Student: The target is a HEAT repeat domain-containing protein from Myxococcota: MAEHLRYEPIDPLSWDEVEERVATGGPDLHKVPIAVSLYADDPARALELLLTLATHEDGTVRGNALLGFGHLARRFRALPRERVDPLLQAGLSDPHPHVRRQAHYGLADVDHFAPH

The starting antibody Fv, numbered sequentially along each chain, is: VH: EVKLVESGGGLVQPGGSLTLSCATSGFTFSSSWMYWVRQTPEKRLEWVAYIIGIVNLTYYSDAVKGRFTISRDNAKNTLFLQMSRLKSEDTAVYYCARNFFTIIGYWGQGTSVTVSS VL: DVVMTQTPLSLPVSLGDQASISCRSSQSRDLWSPSDSLHWYLQKPGQSPKLLIYKVSKRFSGVPDRFSGSGSGTDFTLKISRVEAEDLGVYFCSQGQALLTITFGGGTKLEIK

Predicted structure:
């Protein structure tokens, strides 16, 4: 079960590494939304990526993108809520339990740090 | 090879309706970012609508919001644009596009729509 | 809101000339405007547009190295070091926005003198 595993930090990725992983997919794609939202220096590129990954077929990828909106709100104290809110609301009732959890945490951060 | 083939264009009267189709092959359609982009008779390019993600999130330019509907059939690898209440300003060549974010990587050949009395 | 202005509107050249096309955005950068979402397309006569340069300076697959892009902020340039007949047509720039919308320039027609 997940609680007996050690958590490992998510390392920064260069934009070239991000683009390669998005283009090819693979087992670590779920880490990309987290790395980008925590560390990326270009908030517009980060948001663009999260908007596209928030609808990914893999629930771990799309859930982590929803959490990433919270990270951007926390870091930049702004977010274009018009585009982000529909994705967060959809995530609260997503069939994947990871997505529901990440939507909950992401929305809480967005409401607190980037209010309407 | 990526292929995008539009169809369904034609001459239509103002207030009329028309549905465009785009048959696709050579890429994973269901997860792709798909756009309609149009080129006016004055040769201006304008984005019209896009659909992203497996849950089919849709967005529209202000010029067409409320009149056009973008959709797709993932089983048939086909993108659609349902156009209603057409105006003369909607006269254009309509392109189906596969994007990488806002980069239009691949364009179809286009289908012509003329809105005239 | 955002307007992309291309200059010149028409650029007559002789084959072998160097050509330079400018693209200028009316909107200064804000937090959610991507800094490098500037792309170039070529529409040859009778064809659809095709991607030429993306992210300011990156050549798309199959694009010859005589094409180069540069710029930052609101000012961007496409250069062709030696114009060939296959380069003739209309060049469009585009700017992508954080909300996945796209604004195109009005086009620059590259044509023979």
């Amino acid at each position: 079960m997940a609680e007996h595993l050690r958590y490992e930090p998510i390392d920064p990725l260069s934009w070239d590494e991000v683009e390669e992983r998005v283009a090819t997919g693979g087992p670590d794609l779920h880490k990309v939304p987290i790395a980008v939202s925590l560390y990326a220096d270009d908030p517009a590129r980060a948001l663009e990526l999260l908007l596209t990954l928030a609808t990914h077929e893999d629930g771990t990828v799309r859930g982590n993108a929803l959490l990433g909106f919270g990270h951007l709100a926390r870091r930049f104290r702004a977010l274009p809520r018009e585009r982000v809110d529909p994705l967060l609301q959809a995530g609260l009732s997503d069939p994947h339990p990871h997505v529901r959890r990440q939507a909950h945490y992401g929305l809480a951060d967005v409401d607190h740090f980037a209010p309407h | 090879e990526v292929k995008l083939v539009e169809s369904g264009g034609g001459l239509v009267q103002p207030g009329g309706s028309l549905t465009l189709s785009c048959a696709t092959s050579g890429f994973t359609f269901s997860s792709s970012w798909m756009y309609w982009v149009r080129q006016t008779p004055e040769k201006r390019l304008e984005w019209v609508a896009y659909i992203i993600g497996i849950v089919n999130l849709t967005y529209y330019s202000d010029a067409v919001k409320g009149r056009f509907t973008i959709s797709r059939d993932n089983a048939k690898n086909t993108l659609f644009l349902q156009m209603s209440r057409l105006k003369s300003e909607d006269t254009a060549v309509y392109y189906c596009a596969r994007n990488f974010f806002t980069i239009i990587g691949y364009w179809g050949q286009g289908t012509s729509v003329t809105v005239s009395s | 809101d955002v307007v992309m202005t291309q200059t010149p509107l028409s650029l007559p050249v002789s084959l072998g000339d160097q050509a330079s096309i400018s693209c200028r955005s009316s909107q200064s950068r804000d937090l959610w405007s991507p800094s490098d979402s500037l792309h170039w397309y070529l529409q040859k006569p009778g064809q659809s547009p095709k991607l030429l340069i993306y992210k300011v300076s990156k050549r798309f697959s199959g694009v010859p190295d005589r094409f180069s892009g540069s710029g930052s902020g609101t000012d961007f340039t496409l250069k062709i070091s030696r114009v060939e007949a296959e380069d003739l047509g209309v060049y469009f720039c585009s700017q992508g926005q954080a909300l996945l919308t796209i604004t195109f320039g009005g086009g620059t027609k590259l044509e023979i003198k």

Tutor: Every structure and binding effect here is a computational prediction, not a measurement.

Student: Is this binder improved by heavy I52T + heavy G53H + heavy Y59D?

Tutor: It appears not; predicted binding worsens. In the parent, the best design so far, heavy Ile52 and Gly53 graze target Thr55, while heavy Tyr59 rests against target Arg83. Aspartate might seem a natural partner for arginine, but no reliable pose emerges to show such a pairing.

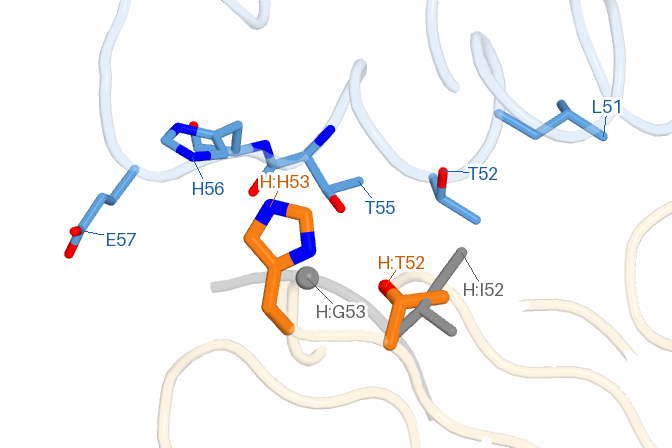
Heavy G53H and I52T overlaid on the parent's pose near target Thr55, with old side chains gray, new ones orange and target residues blue. These views use one predicted model apiece and draw its polar contacts as dashes; the text goes by what most predictions agree on, which may be fewer bonds.

Student: After heavy W33E + light S33I + light S37D, how well does it bind?

Tutor: Probably less well than before. Heavy Trp33 in CDR-H1 covers target Thr52, whereas the two light serines only brush target Ala44 and Glu48. The variant's placement is uncertain, but losing a broad ring and putting an acid near Glu48 could both hurt.

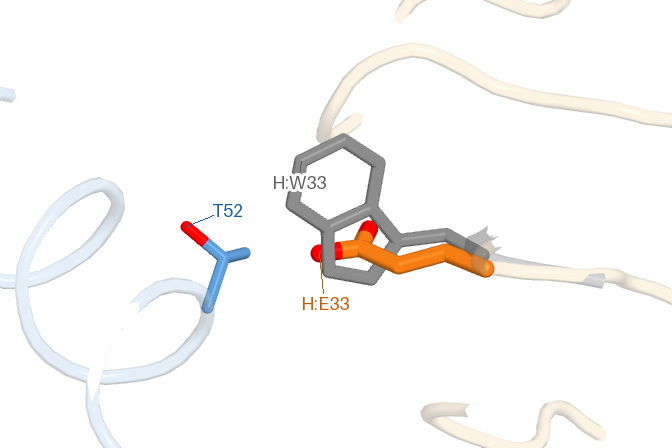
Heavy W33E overlaid on the parent's pose beside target Thr52.

Student: Is binding diminished by heavy F101Y + light S33K + light S37K + light L99G?

Tutor: Yes, the prediction is weaker binding, with no dependable pose. In the parent, heavy Phe101 lies against target Glu48, Leu49 and Thr52, and light Leu99 against target Pro80 and Arg83. Glycine removes that leucine's side chain, perhaps costing more than a lysine near Glu48 could repay.

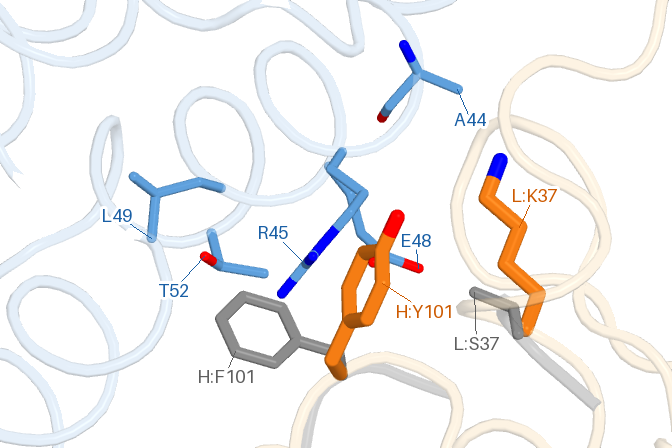
Heavy F101Y and light S37K overlaid on the parent's pose near target Glu48, Leu49 and Thr52.

Student: Do heavy I52R + heavy I54N + heavy Y59F improve it?

Tutor: Apparently not; modelled binding worsens. Two CDR-H2 isoleucines that skim target Thr55 become polar, and the heavy tyrosine against target Arg83 loses its hydroxyl. This loop may prefer nonpolar side chains, though without a trustworthy pose that remains a guess.

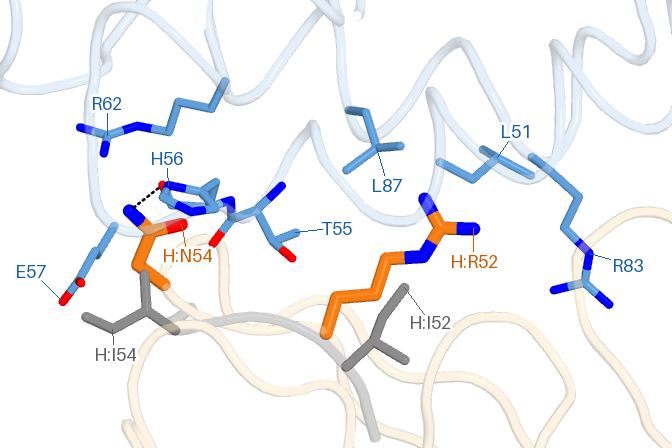
Heavy I52R and I54N near target Thr55, His56 and Glu57.

Student: How well does it bind after heavy F101L + light P34S + light D36E?

Tutor: Probably better than before, so this becomes the parent. Heavy Leu101 keeps target Glu48 and Thr52 but gives up Leu49. Light Ser34 touches target Ala44 more lightly than proline did. Light Glu36 preserves the salt bridge to target Arg45, though it nears the like-charged target Glu19. Light Leu99 gains target Glu82, but these contacts do not clearly explain the improvement.

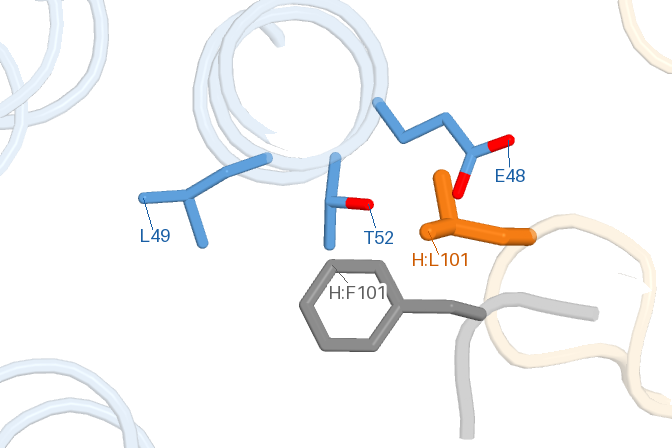
Heavy F101L beside target Glu48, Leu49 and Thr52.

Student: Is binding diminished by heavy Y59L + light L99D + light L100R?

Tutor: Yes, greatly, according to the prediction, and no credible pose remains. Heavy Tyr59 makes only glancing contact in the parent. In CDR-L3, light Leu99 lies against target Glu82 and Arg83, and light Leu100 grazes target Leu51. Charging both leucines may be costly near that hydrophobic target residue.

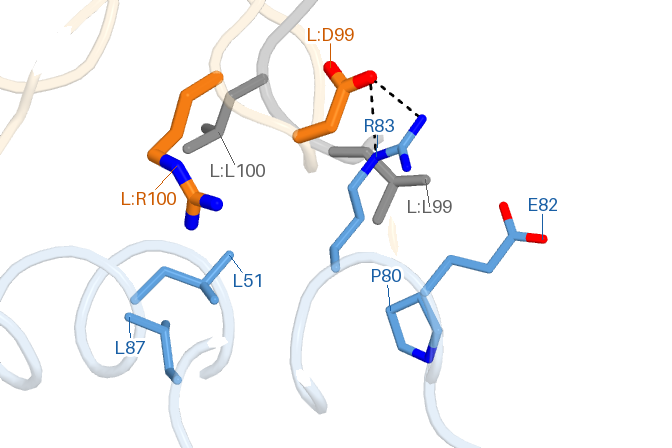
Light L99D and L100R near target Leu51, Glu82 and Arg83.

Student: Is it improved by light S34L + light L99F + light L100Q?

Tutor: It appears so, by a large margin, and all three carry forward. Light Leu34 packs against target Ala44, Arg45 and Glu48, where serine hardly reached. Light Phe99 trades target Glu82 for Leu51 and Leu87 while keeping Arg83, and light Gln100 moves from the edge of Leu51 onto Arg83. Heavy Ile54, Val55 and Thr102 gain target Glu57, Thr55 and Thr52 respectively, though heavy Leu101 loses target Glu48. Fuller hydrophobic packing plausibly helps, but no mutation can take sole credit.

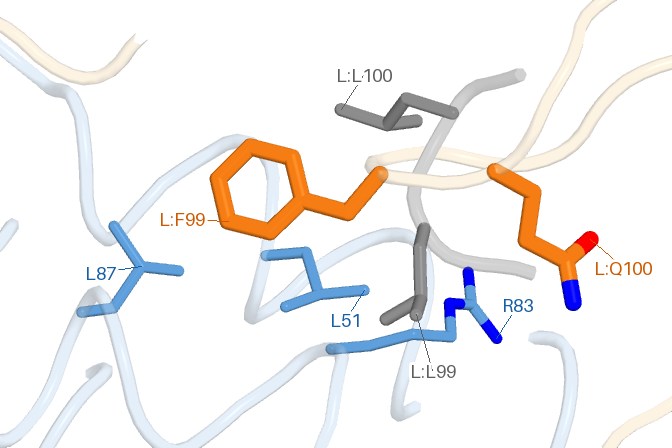
Light L99F and L100Q near target Leu51, Arg83 and Leu87, with the old binder overlaid on the new pose.

Student: After light L31I + light E36W + light Q100W, how well does it bind?

Tutor: Probably far less well. Light Ile31 loses the leucine's hold on target Pro43 and Phe76. Light Trp36 gives up the salt bridge to target Arg45 and lies against Glu48 and Arg83. Light Trp100 adds target Leu51 and a hydrogen bond to Arg83's backbone. However, the pose shifts, and CDR-H2 loses contacts with target Thr55 and Glu57, suggesting that the two rings are too bulky together.

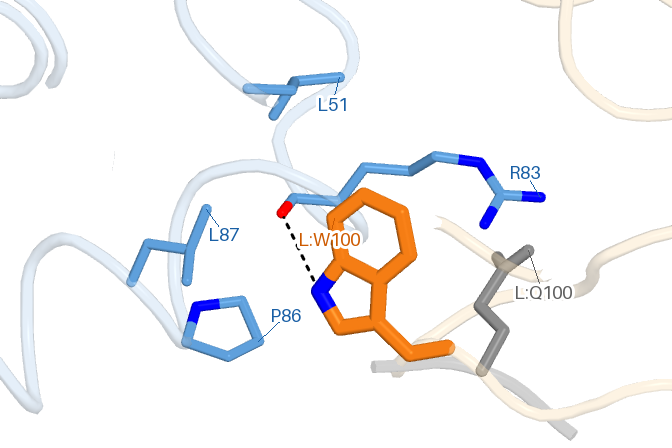
Light Q100W near target Leu51 and Arg83, with the old binder overlaid on the new pose.

Student: Is binding diminished by heavy Y59F + heavy L101F + light L31I + light S33T?

Tutor: No; it is predicted to be enhanced, making this the parent. Neither heavy position holds a steady contact before or after, and light Thr33 only brushes target Ala44, as serine did. This time light Ile31 keeps target Pro43 and Phe76 and adds a backbone-to-backbone hydrogen bond with Ala44, so its effect seems to depend on the accompanying mutations. Light Phe99 also reaches target Thr55. The gain comes despite light Glu36 losing its salt bridge.

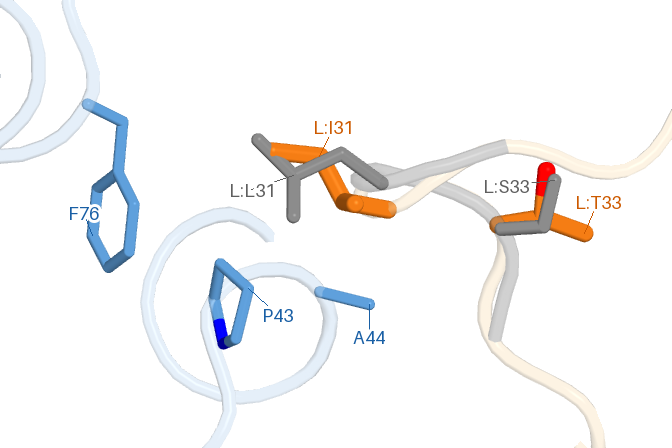
Light L31I and S33T near target Pro43, Ala44 and Phe76.

Student: Do light W32V + light Q97W + light F99S improve it?

Tutor: It appears not; predicted binding falls sharply, with no convincing pose. The parent's light Trp32 nestles among target Pro43, Leu47, Leu72, Phe76, Ala78, Leu79 and Pro80, a hydrophobic patch that valine is probably too small to cover. Serine also removes the light Phe99 ring, while tryptophan adds bulk where light Gln97 skims target Glu48 and Arg83.

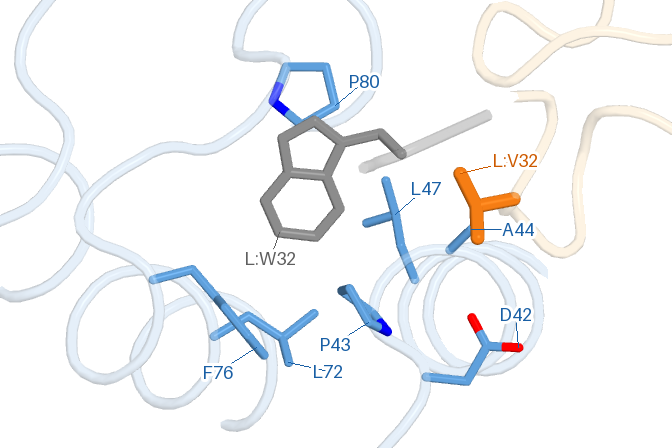
Light W32V overlaid on the parent's pose near target Pro43, Leu47, Leu72 and Phe76.

Student: How well does it bind after heavy V55L + light A98N + light F99Y?

Tutor: Probably far less well, and its placement is unresolved. In the parent, heavy Val55 rests on target Thr55. Light Ala98 packs against target Leu51 and hydrogen-bonds through its backbone to target Glu48 and Arg83. Asparagine could crowd that close fit, and tyrosine brings a hydroxyl toward the target's leucines.

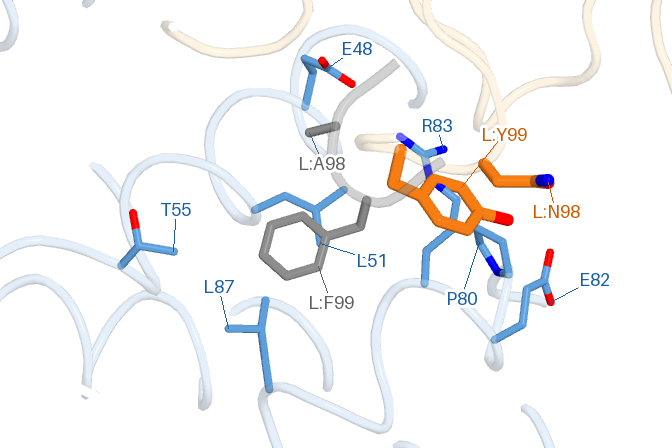
Light F99Y and A98N overlaid on the parent's pose near target Glu48, Leu51, Arg83 and Leu87.

Student: Is binding diminished by heavy G53A + heavy L57M + light W32L + light Q97E?

Tutor: Yes, a steep drop is predicted, again without a reliable pose. The heavy mutations alter residues beside target Thr55, Pro86 and Leu87, and light Glu97 would put an acid near target Glu48. Leucine keeps light position 32 hydrophobic but may lack tryptophan's breadth.

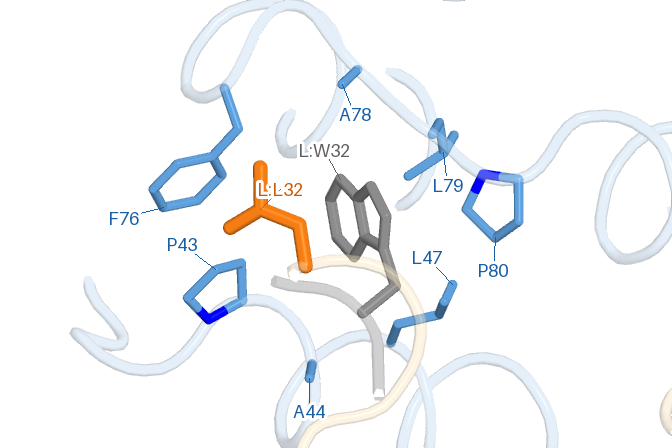
Light W32L near target Pro43, Leu47, Phe76 and Pro80.

Student: Is it improved by light I31F + light L34Y + light Q97Y?

Tutor: It appears not; modelled binding is much worse. Light Phe31 keeps target Pro43 and Phe76 but loses the backbone bond to Ala44. Light Tyr34 retains the leucine's partners and adds a hydrogen bond to target Arg45, while light Tyr97 settles against target Glu48. Elsewhere, heavy Leu57 loses target Leu87 and light Phe99 loses target Arg83, so the larger rings may unsettle the wider fit.

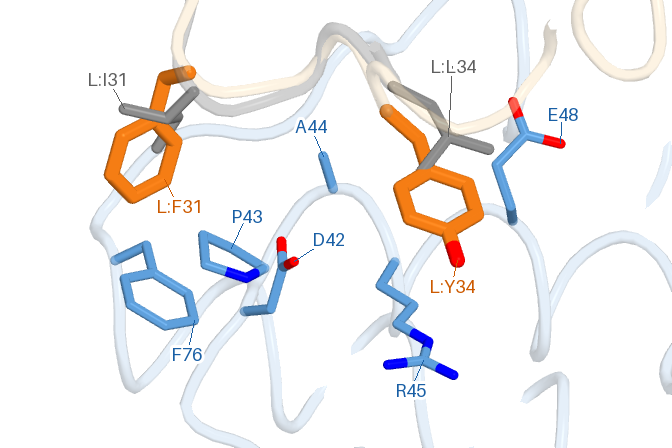
Light L34Y and I31F near target Pro43, Ala44, Arg45 and Phe76.

Student: After heavy V55Y + heavy L57F + light W32M + light Q97K, how well does it bind?

Tutor: Probably far less well. The pose shifts: heavy Tyr55 leaves target Thr55 for Leu87, Ala90 and a hydrogen bond to Asp94, and heavy Phe57 trades target Leu87 for Ala90. Light Lys97 lies against target Arg83, a like charge. Light Met32 misses target Leu72, Phe76, Ala78 and Leu79, and light Ile31 loses its grip too. The new contacts seem poor compensation for that hydrophobic patch.

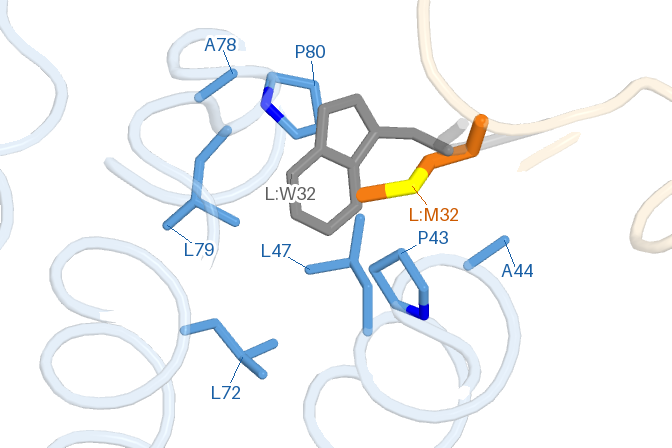
Light W32M near target Pro43, Leu47, Leu72 and Pro80.

Student: Is binding diminished by heavy W33H + heavy G53Q + light I31Q?

Tutor: Yes, severely in the prediction. Heavy His33 hydrogen-bonds to target Thr55 where tryptophan packed against it, and heavy Gln53 finds no lasting partner. Light Gln31 keeps target Pro43 and the backbone bond to Ala44 but loses Phe76. Polar groups seem to substitute poorly for this packing.

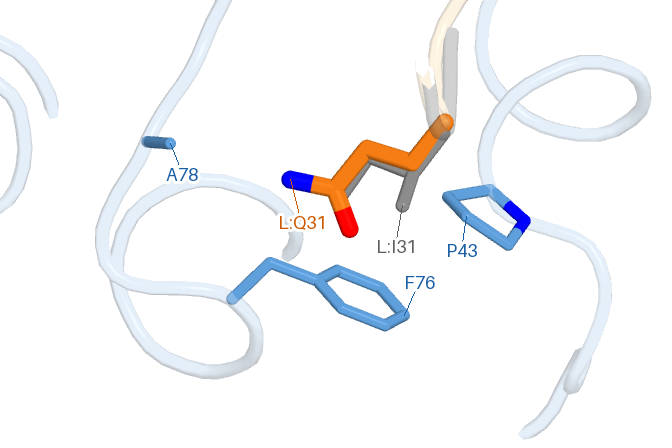
Light I31Q near target Pro43, Phe76 and Ala78.

Student: Do heavy I52F + heavy T102G + light F99Y improve it?

Tutor: Apparently not; computed binding is far weaker. Heavy Phe52 loses target Thr55, and heavy Gly102 loses target Thr52, though heavy Phe101 picks it up. Light Tyr99 keeps target Leu51 and Leu87 and hydrogen-bonds to Leu51's backbone, but releases Thr55 and Arg83. Light Gln100 leaves Arg83 as well. The added bond probably cannot repay so much lost packing.

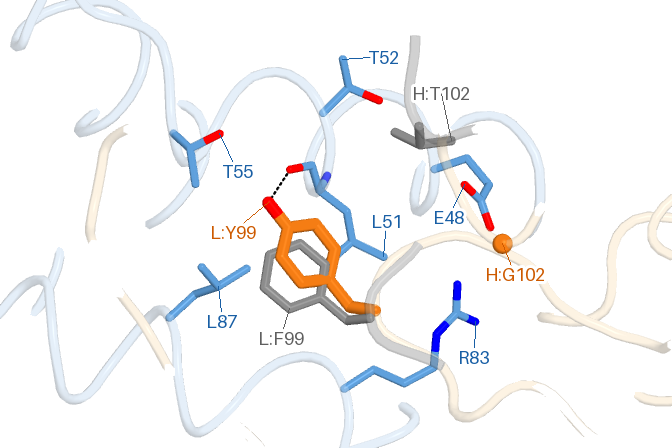
Light F99Y and heavy T102G near target Leu51, Thr52, Thr55 and Leu87.

Student: How well does it bind after heavy W33A + light Q97N + light A98G?

Tutor: Probably far less well. Heavy Ala33 no longer reaches target Thr55, and light Asn97 only grazes target Arg83. Light Gly98 loses target Leu51 and the backbone bonds to Glu48 and Arg83. Glycine still has the backbone groups, so alanine's methyl may help hold them in position.

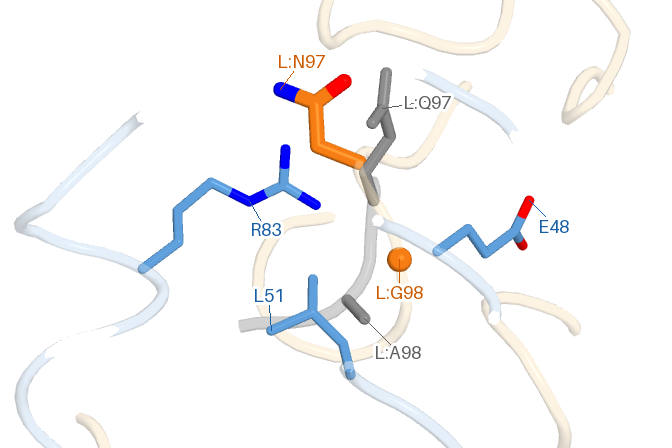
Light A98G and Q97N near target Glu48, Leu51 and Arg83.

Student: Which design is best overall?

Tutor: The current parent, predicted to bind far better than the start, with a confidently modelled interface. It carries heavy Y59F and light L31I + S33T + P34L + D36E + L99F + L100Q, with heavy position 101 back to phenylalanine.

Its sequence is: VH: EVKLVESGGGLVQPGGSLTLSCATSGFTFSSSWMYWVRQTPEKRLEWVAYIIGIVNLTFYSDAVKGRFTISRDNAKNTLFLQMSRLKSEDTAVYYCARNFFTIIGYWGQGTSVTVSS VL: DVVMTQTPLSLPVSLGDQASISCRSSQSRDIWTLSESLHWYLQKPGQSPKLLIYKVSKRFSGVPDRFSGSGSGTDFTLKISRVEAEDLGVYFCSQGQAFQTITFGGGTKLEIK

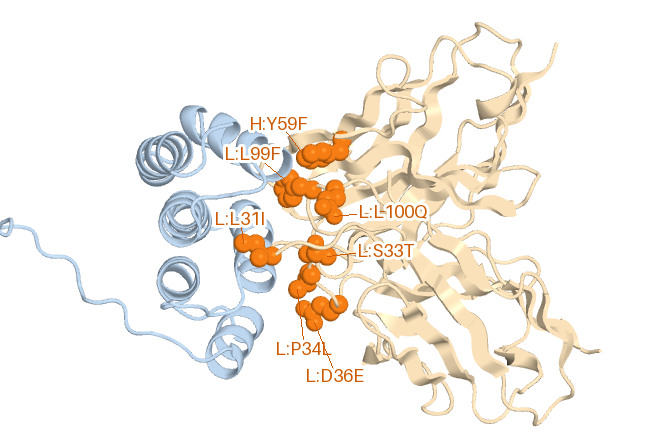
The whole final complex, with the target pale blue, the binder pale orange and side chains that differ from the start as orange spheres.

Student: What does this target want from a binder?

Tutor: The predictions favor closely fitted, mostly hydrophobic packing. On the light chain, that means broad Trp32 across the patch around target Leu47, Leu72 and Phe76, with aliphatic Ile31 and Leu34 on the helix beginning at target Pro43. It also means small Ala98 with its backbone bonding to target Glu48 and Arg83, Phe99 spanning target Leu51 and Leu87, and Gln100 against Arg83. On the heavy chain, Trp33 and branched Ile52, Ile54 and Val55 surround target Thr55, while Leu57 covers target Pro86 and Leu87, and Thr102 meets target Thr52.

They disfavor shrinking either tryptophan, making light position 99 polar, replacing light Gln97, or adding bulky rings that displace neighboring contacts. The salt bridge to target Arg45 looks dispensable, and an extra hydrogen bond is no assurance of improvement. Because mutations always come in groups, each single-position preference remains an inference.